# Reshaping a nanobody against a sea cucumber V-set domain

We start with a nanobody that lies across the strands and neighbouring loops of an immunoglobulin V-set domain-containing protein from Holothuria leucospilota.

Here is the target: MCEHRQYLELGKSGIISCSFQEGFFGVFWFNTTNYRSEEPILHFTQSSKTGVGYTSGEYDVLENGSLVIINVTFQHETSFTVAYFQSQRDAALYYDVKVVVLGR

And here is our starting design: QVQLQESGGGSVQAGGSLRLSCVASGSISSINFMDWYRQAPGKQRELVAGITRSGRTAYGDFVKGRFTISRDNAKNTVYLQMDSLKPEDTAVYYCAALILLEDDDLGYYWGHGTQVTVSS

The predicted pose of the binder on its target:
């Protein structure tokens, strides 16, 4: 479960916080709500982190599945979606999070 | 439902090559992302390679240019070409995929694994 609107500070590291059950199978983060036609920016499964957003150093992911934005800019003021899998056989649960960037 | 089936594993001498395949079958609209993982006995599972729908690739640091991932979207198949194999590459290799299902939902699936054994 993730709050639908979260506030992050410009120029700092920011966390899009979620409450997922311990032992989740995987999380897939998207920097868009159009996840059906887009690729995830990163994913975290079975203790492995990967994805272009992770290897570029723009994003990270916490052990609890929350997304880290390493350096918050106004380009991050958008809607993110996480696809969350509790187990291999479960359907995904989707949470959309609108990020509001606080500056000045 | 979707199933992933790995093939191409086996035994090879150090310095040799193997080509793994992973075929996805079932109610698939598209494969969003596909990865290869490996797990040796008593070790944690680790990422070997990944390939996106658009063909972007990523590799684990230990690969050091020896492996190449590729995909054939028409066959819903991903390949792992493994060259210059070392005994420490001995493991069970698994494919995993994030798949857009025909009902417009995402599914995340793993195969059953294929054994790779590299002898010195």
């Amino acid at each position: 479960m993730c709050e639908h609107r979260q506030y992050l500070e410009l120029g700092k590291s920011g966390i899009i916080s979620c409450s997922f059950q311990e032992g989740f199978f995987g999380v897939f983060w998207f920097n868009t709500t159009n996840y059906r036609s887009e690729e995830p920016i990163l994913h975290f499964t079975q203790s492995s982190k990967t994805g272009v957003g992770y290897t570029s150093g723009e994003y990270d992911v916490l052990e609890n599945g929350s997304l880290v934005i390493i350096n918050v800019t106004f380009q991050h003021e958008t809607s993110f979606t996480v696809a969350y899998f509790q187990s291999q056989r479960d359907a995904a649960l989707y949470y959309d999070v609108k990020v509001v960037v606080l500056g000045r | 439902q979707v199933q992933l089936q790995e093939s191409g594993g086996g035994s090879v001498q150090a310095g040799g090559s193997l080509r793994l395949s992973c075929v996805a079958s079932g109610s698939i609209s598209s494969i969003n992302f596909m990865d290869w993982y490996r797990q040796a006995p008593g070790k944690q599972r680790e990422l070997v390679a990944g390939i996106t729908r658009s063909g972007r690739t990523a590799y684990g640091d230990f690969v050091k240019g020896r492996f190449t991932i590729s995909r054939d979207n028409a066959k819903n198949t991903v390949y792992l070409q493994m060259d210059s194999l070392k005994p420490e590459d001995t493991a069970v290799y698994y494919c995993a995929a994030l798949i857009l299902l025909e009902d417009d939902d995402l599914g995340y699936y793993w195969g059953h694994g294929t054994q790779v054994t590299v002898s010195s």

Numbering runs sequentially along each chain, with no antibody scheme. CDR1 reaches target E38 and H43, CDR2 gathers around target E39, and CDR3 covers the target's aromatic patch of F25, F28, F30, Y35, F85 and Y94. All structures and binding effects here are computed, not measured, and may be mistaken. Each variant is compared with the template, our best design so far.

## D105L + L106Q

Binder D105 hydrogen-bonds to target Y94, while L106 nestles against target F30, Y35 and Y94. The binder bearing these substitutions is predicted to badly underperform the template. No reliable pose emerges, perhaps because both positions swap polarity.

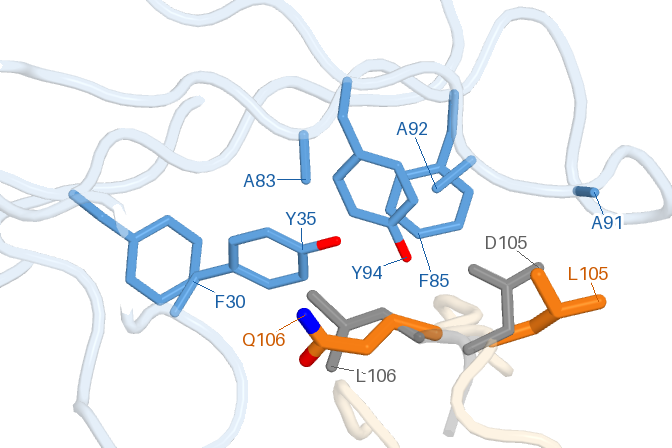
D105L + L106Q laid onto the template's pose near target F30, Y35 and Y94, with old side chains gray, new ones orange and target residues blue. Dashes in these pictures mark polar contacts in a single prediction; the text follows the consensus of the predictions, so the two can differ.

## Y108W

Binder Y108 rests against target F25, F28, T45 and F85, hydrogen-bonding to T45. With tryptophan, predicted binding gets better, so this becomes the template. The larger ring probably covers the same residues more fully, though this model lacks the hydrogen bond. Elsewhere, binder R56 gains a salt bridge to target E39.

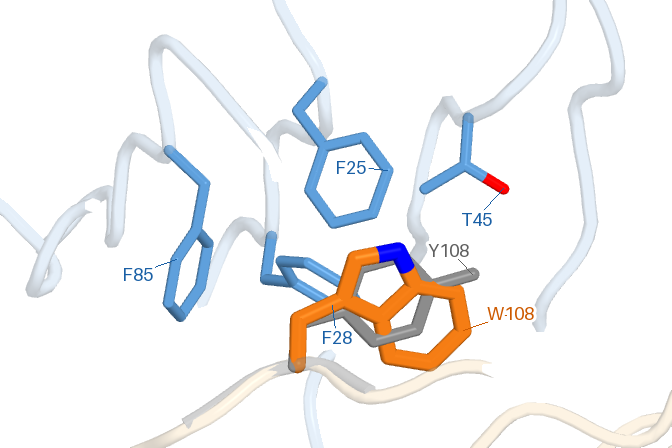
Y108W beside target F25, F28, T45 and F85.

## D35H + L106F

Binder D35 hydrogen-bonds to target H43, and L106 sits among the target's aromatics. Here is the call: predicted binding is sharply down. The binder cannot be placed with confidence; either new ring might crowd its site.

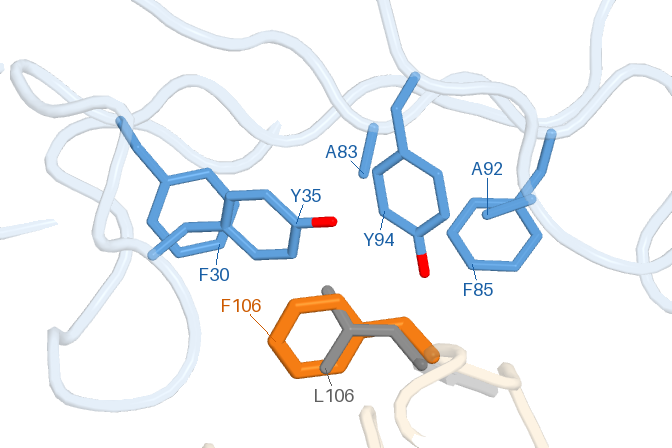
L106F beside target F30, Y35 and Y94.

## D105G

This time D105, the binder's partner for target Y94, changes alone. The variant is predicted to fall far short of the template. Glycine only grazes Y94, and binder R56 loses its salt bridge. The missing hydrogen bond and a floppier loop may both matter.

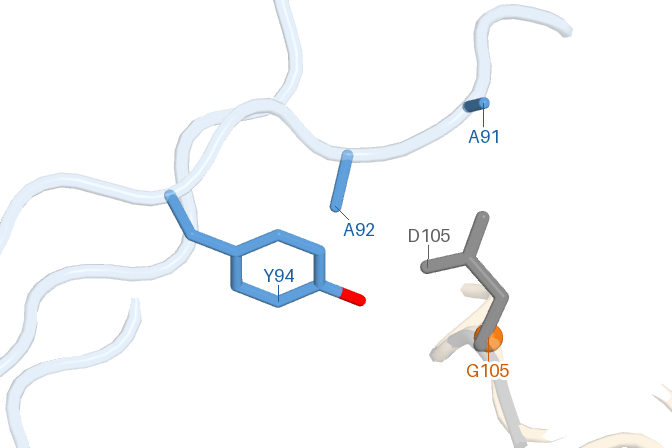
D105G near target A91, A92 and Y94.

## S54N

In CDR2, S54 holds target E39 through backbone and side-chain hydrogen bonds. When it comes to asparagine, modelled binding gets worse. N54 still bonds to E39 through its side chain, but the backbone bond goes, suggesting that the smaller serine fits better.

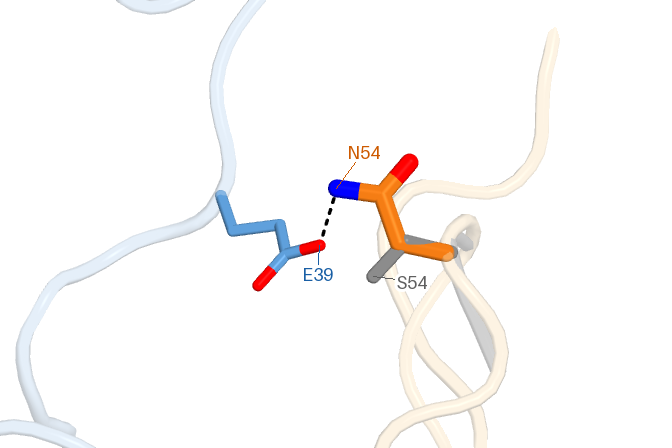
S54N beside target E39.

## R56F + L106N

Binder R56 pairs with target E39 and touches target V52; L106 meets the aromatic patch. The call is a steep drop in predicted binding. There is no trustworthy pose, but a polar amide plausibly suits those target rings poorly.

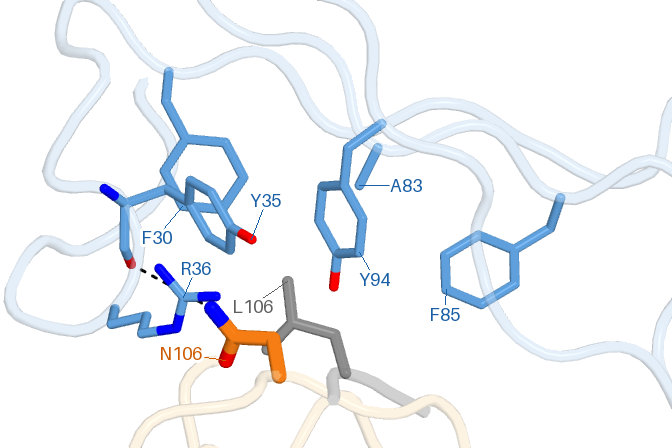
L106N near target F30, Y35 and Y94.

## L100F + G107K

In CDR3, L100 leans on target R36, and G107 just brushes target F85. This pair is predicted to do far worse than the template. Without a dependable pose, contacts cannot tell us why, though both substitutions add bulk.

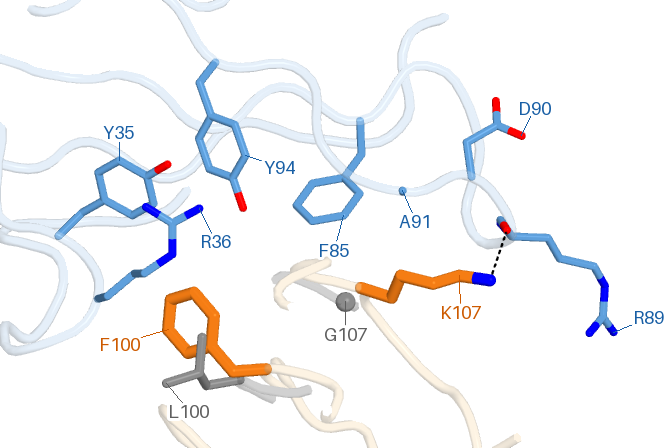
L100F + G107K near target Y35, R36 and F85.

## R56Y + A58N

Binder R56 spans target E39 and V52, while A58 scarcely reaches target T50. Now predicted binding improves, and we carry both substitutions forward. Y56 gives up the salt bridge but stays against V52, and N58 hydrogen-bonds to T50. That bond may offset the loss, though we cannot separate the two contributions.

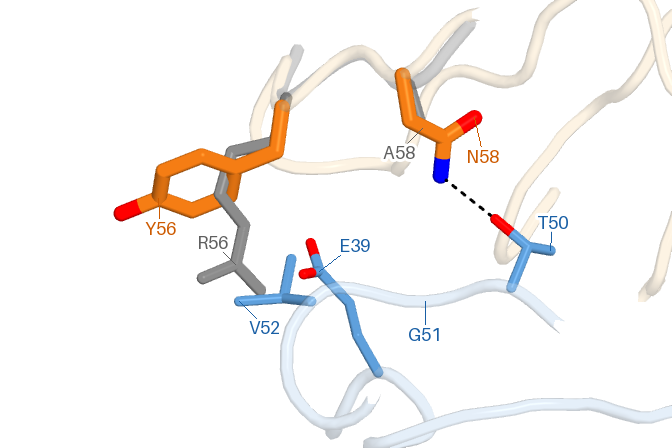
R56Y + A58N beside target E39, T50 and V52.

## L100W

Binder L100, against target R36, now changes alone. Our call: predicted binding is down. Tryptophan adds contact with target Y35, and binder D104 gains a salt bridge to R36. But binder D105 loses target Y94 and L106 loses target F30, so the big ring seems to displace useful neighbours.

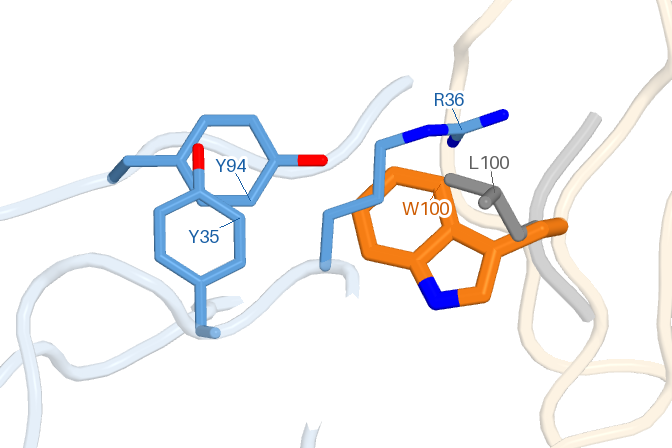
L100W near target Y35, R36 and Y94.

## R53N + L106S

Binder R53 hydrogen-bonds to target E39 and the backbone of target S37; L106 occupies its aromatic site. The variant is predicted to trail the template by far. No convincing pose appears, as with each earlier replacement of L106. That implicates the leucine, although it never changes alone.

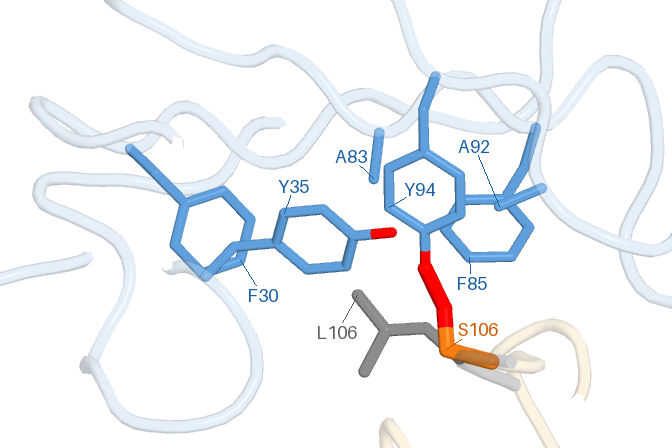
L106S near target F30, Y35 and Y94.

## F33L + T52R

Binder F33 contacts target F28, P40 and H43, and T52 hydrogen-bonds to target E39. For this pair, predicted binding gets much better, giving us a new template. L33 keeps P40 and H43, while R52 forms a salt bridge with E39. An easier fit for leucine or the charge pair could contribute; this variant alone cannot say which.

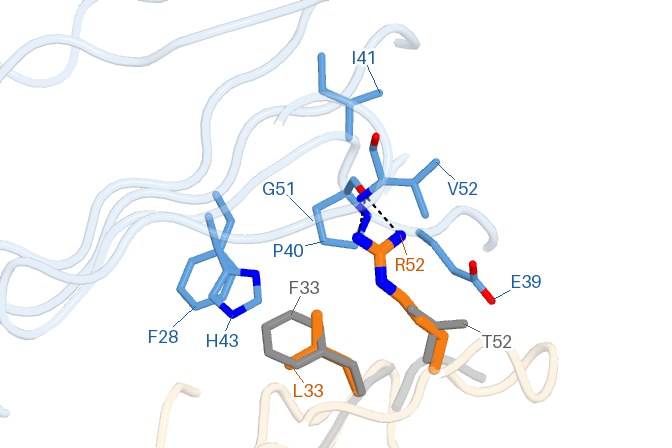
F33L + T52R beside target F28, E39, P40 and H43.

## N32Y + L33S

In CDR1, N32 bonds to the backbone of target E38, and L33 covers target P40 and H43. The call: computed binding is far down. Y32 finds new contacts, including target F30 and P40, but S33 hardly reaches H43, and binder D35 and N58 lose their hydrogen bonds. Those losses apparently outweigh the gains.

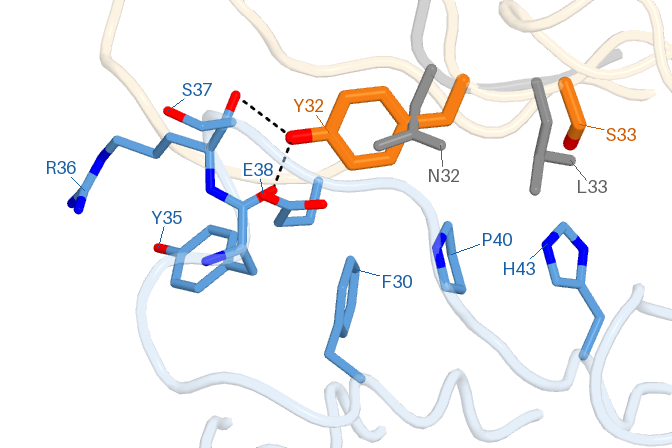
N32Y + L33S near target F30, E38, P40 and H43.

## R52Y + G107D

Binder R52 pairs with target E39, while G107 skims target F85. The binder bearing both substitutions is expected to greatly underperform the template. Y52 trades the salt bridge for a hydrogen bond to target H43, and D107 touches little. Binder L98 and D105 lose their holds on target F85 and Y94, suggesting a disturbed CDR3.

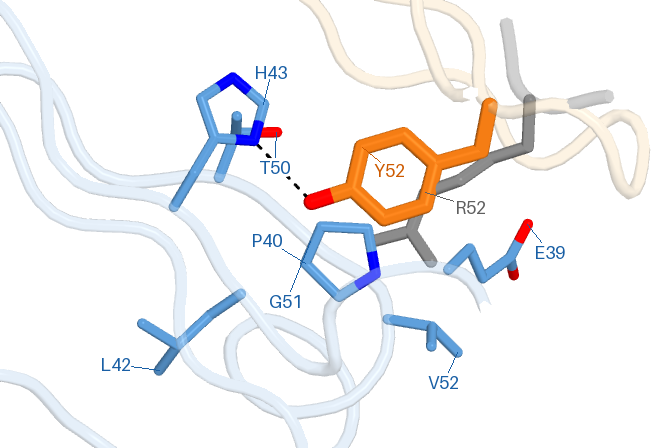
R52Y beside target E39, P40, H43 and G51.

## R52T + Y56S

Binder R52 and Y56 engage target E39 and V52, respectively. Here, predicted binding stays about where it was, and the template stands. T52 hydrogen-bonds to E39, while S56 makes only glancing contact. Neither large side chain seems essential, which points toward F33L for the earlier gain.

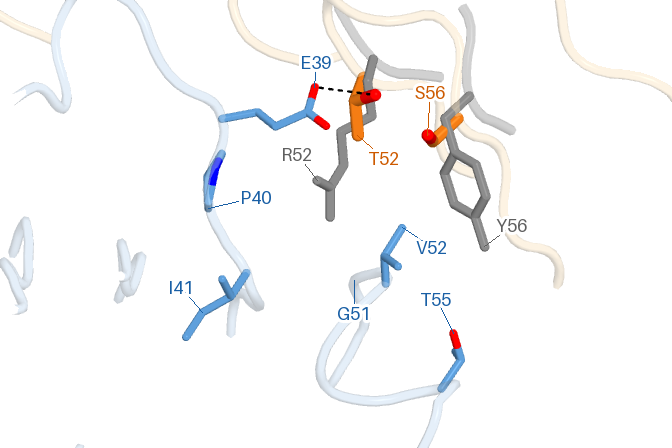
R52T + Y56S near target E39 and V52.

## D104W + W108G

Binder D104 bonds through its backbone to target R36, and W108 covers target F25, F28, T45 and F85. The call is that predicted binding falls heavily. W104 preserves the backbone bond, but G108 leaves the aromatics largely uncovered, which is the likelier cause.

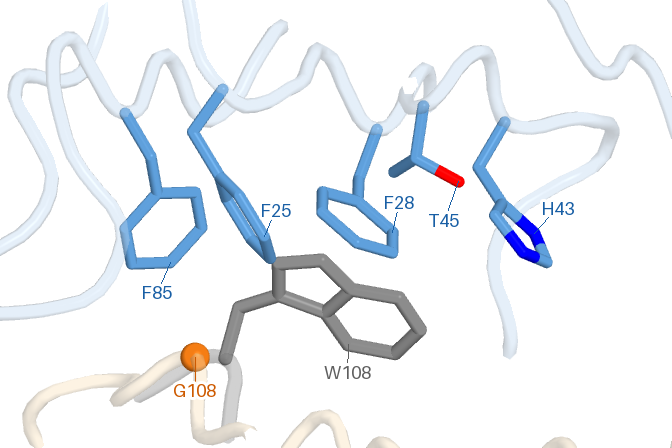
W108G near target F25, F28, T45 and F85.

## S54D + D105K

Binder S54 and D105 hydrogen-bond to target E39 and Y94, respectively. This variant is predicted to perform far below the template. D54 puts negative charge beside E39, and K105 all but loses Y94. Both probably hurt, despite a new salt bridge from binder R53 to E39.

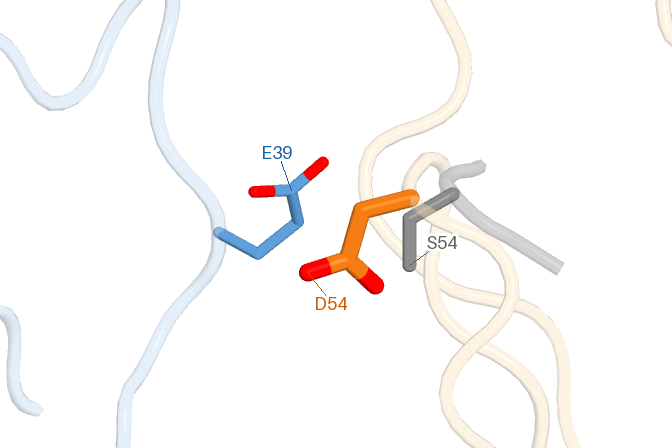
S54D beside target E39.

## N32D + R52K

Binder N32 and R52 hold the target loop at E38 and E39. With these substitutions, modelled binding gets much worse. The pose is too uncertain to read, though aspartate might be repelled by this acidic loop.

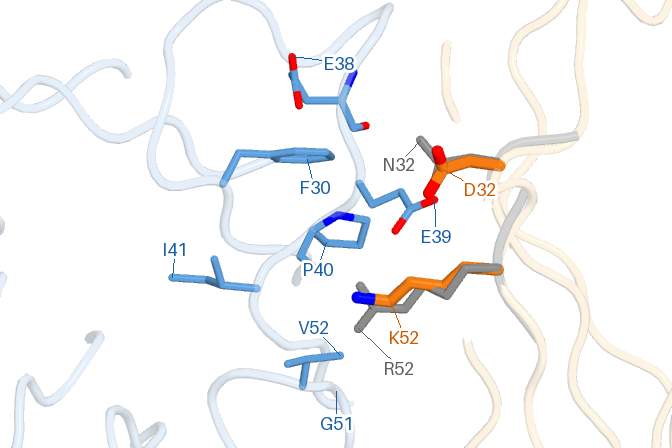
N32D + R52K laid onto the template's pose near target E38, E39 and P40.

## R52V

Binder R52, salt-bridged to target E39, changes alone. Here is the call: predicted binding is about flat, so we keep the template. Valine still touches E39 without a charge, suggesting that the salt bridge adds little overall.

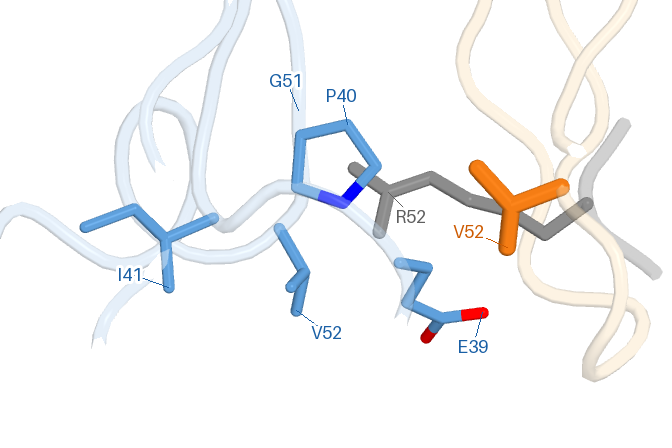
R52V near target E39, P40 and I41.

## What this target wants

Our best design carries F33L + T52R + R56Y + A58N + Y108W. It has a confidently modelled interface and is predicted to bind far better than the start.

Here is its sequence: QVQLQESGGGSVQAGGSLRLSCVASGSISSINLMDWYRQAPGKQRELVAGIRRSGYTNYGDFVKGRFTISRDNAKNTVYLQMDSLKPEDTAVYYCAALILLEDDDLGWYWGHGTQVTVSS

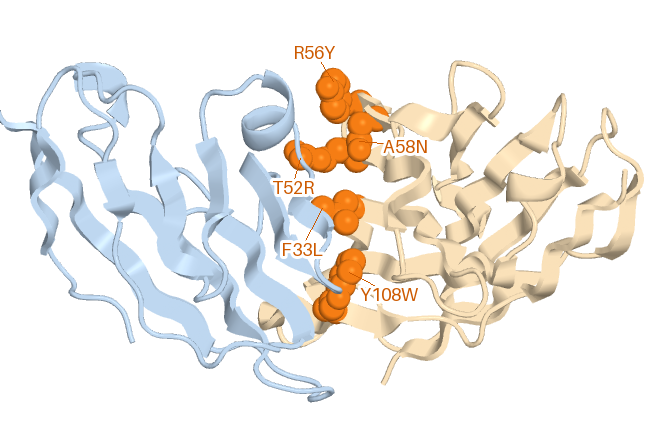
The whole final complex, with the target pale blue, the binder pale orange and side chains that differ from the start as orange spheres.

The predictions favor hydrophobic cover for the target's aromatic patch: tryptophan at binder position 108 and, apparently, leucine at 106, with D105 bonding to target Y94. Nearby, they favor keeping binder L100 and G107, though the glycine is only tested in pairs.

Over target P40 and H43, they favor a medium-sized hydrophobe, binder L33, with D35 bonding to H43. The target's acidic loop suits small, neutral hydrogen-bonding partners, binder N32 and S54, and target T50 accommodates binder N58. Binder position 52 accepts arginine, threonine or valine, and 56 also appears forgiving.

What the predictions discourage is adding negative charge beside target E38 and E39, crowding CDR3 around position 100, or stripping away its hydrophobic anchors. New contacts seem to help little when they cost these established ones.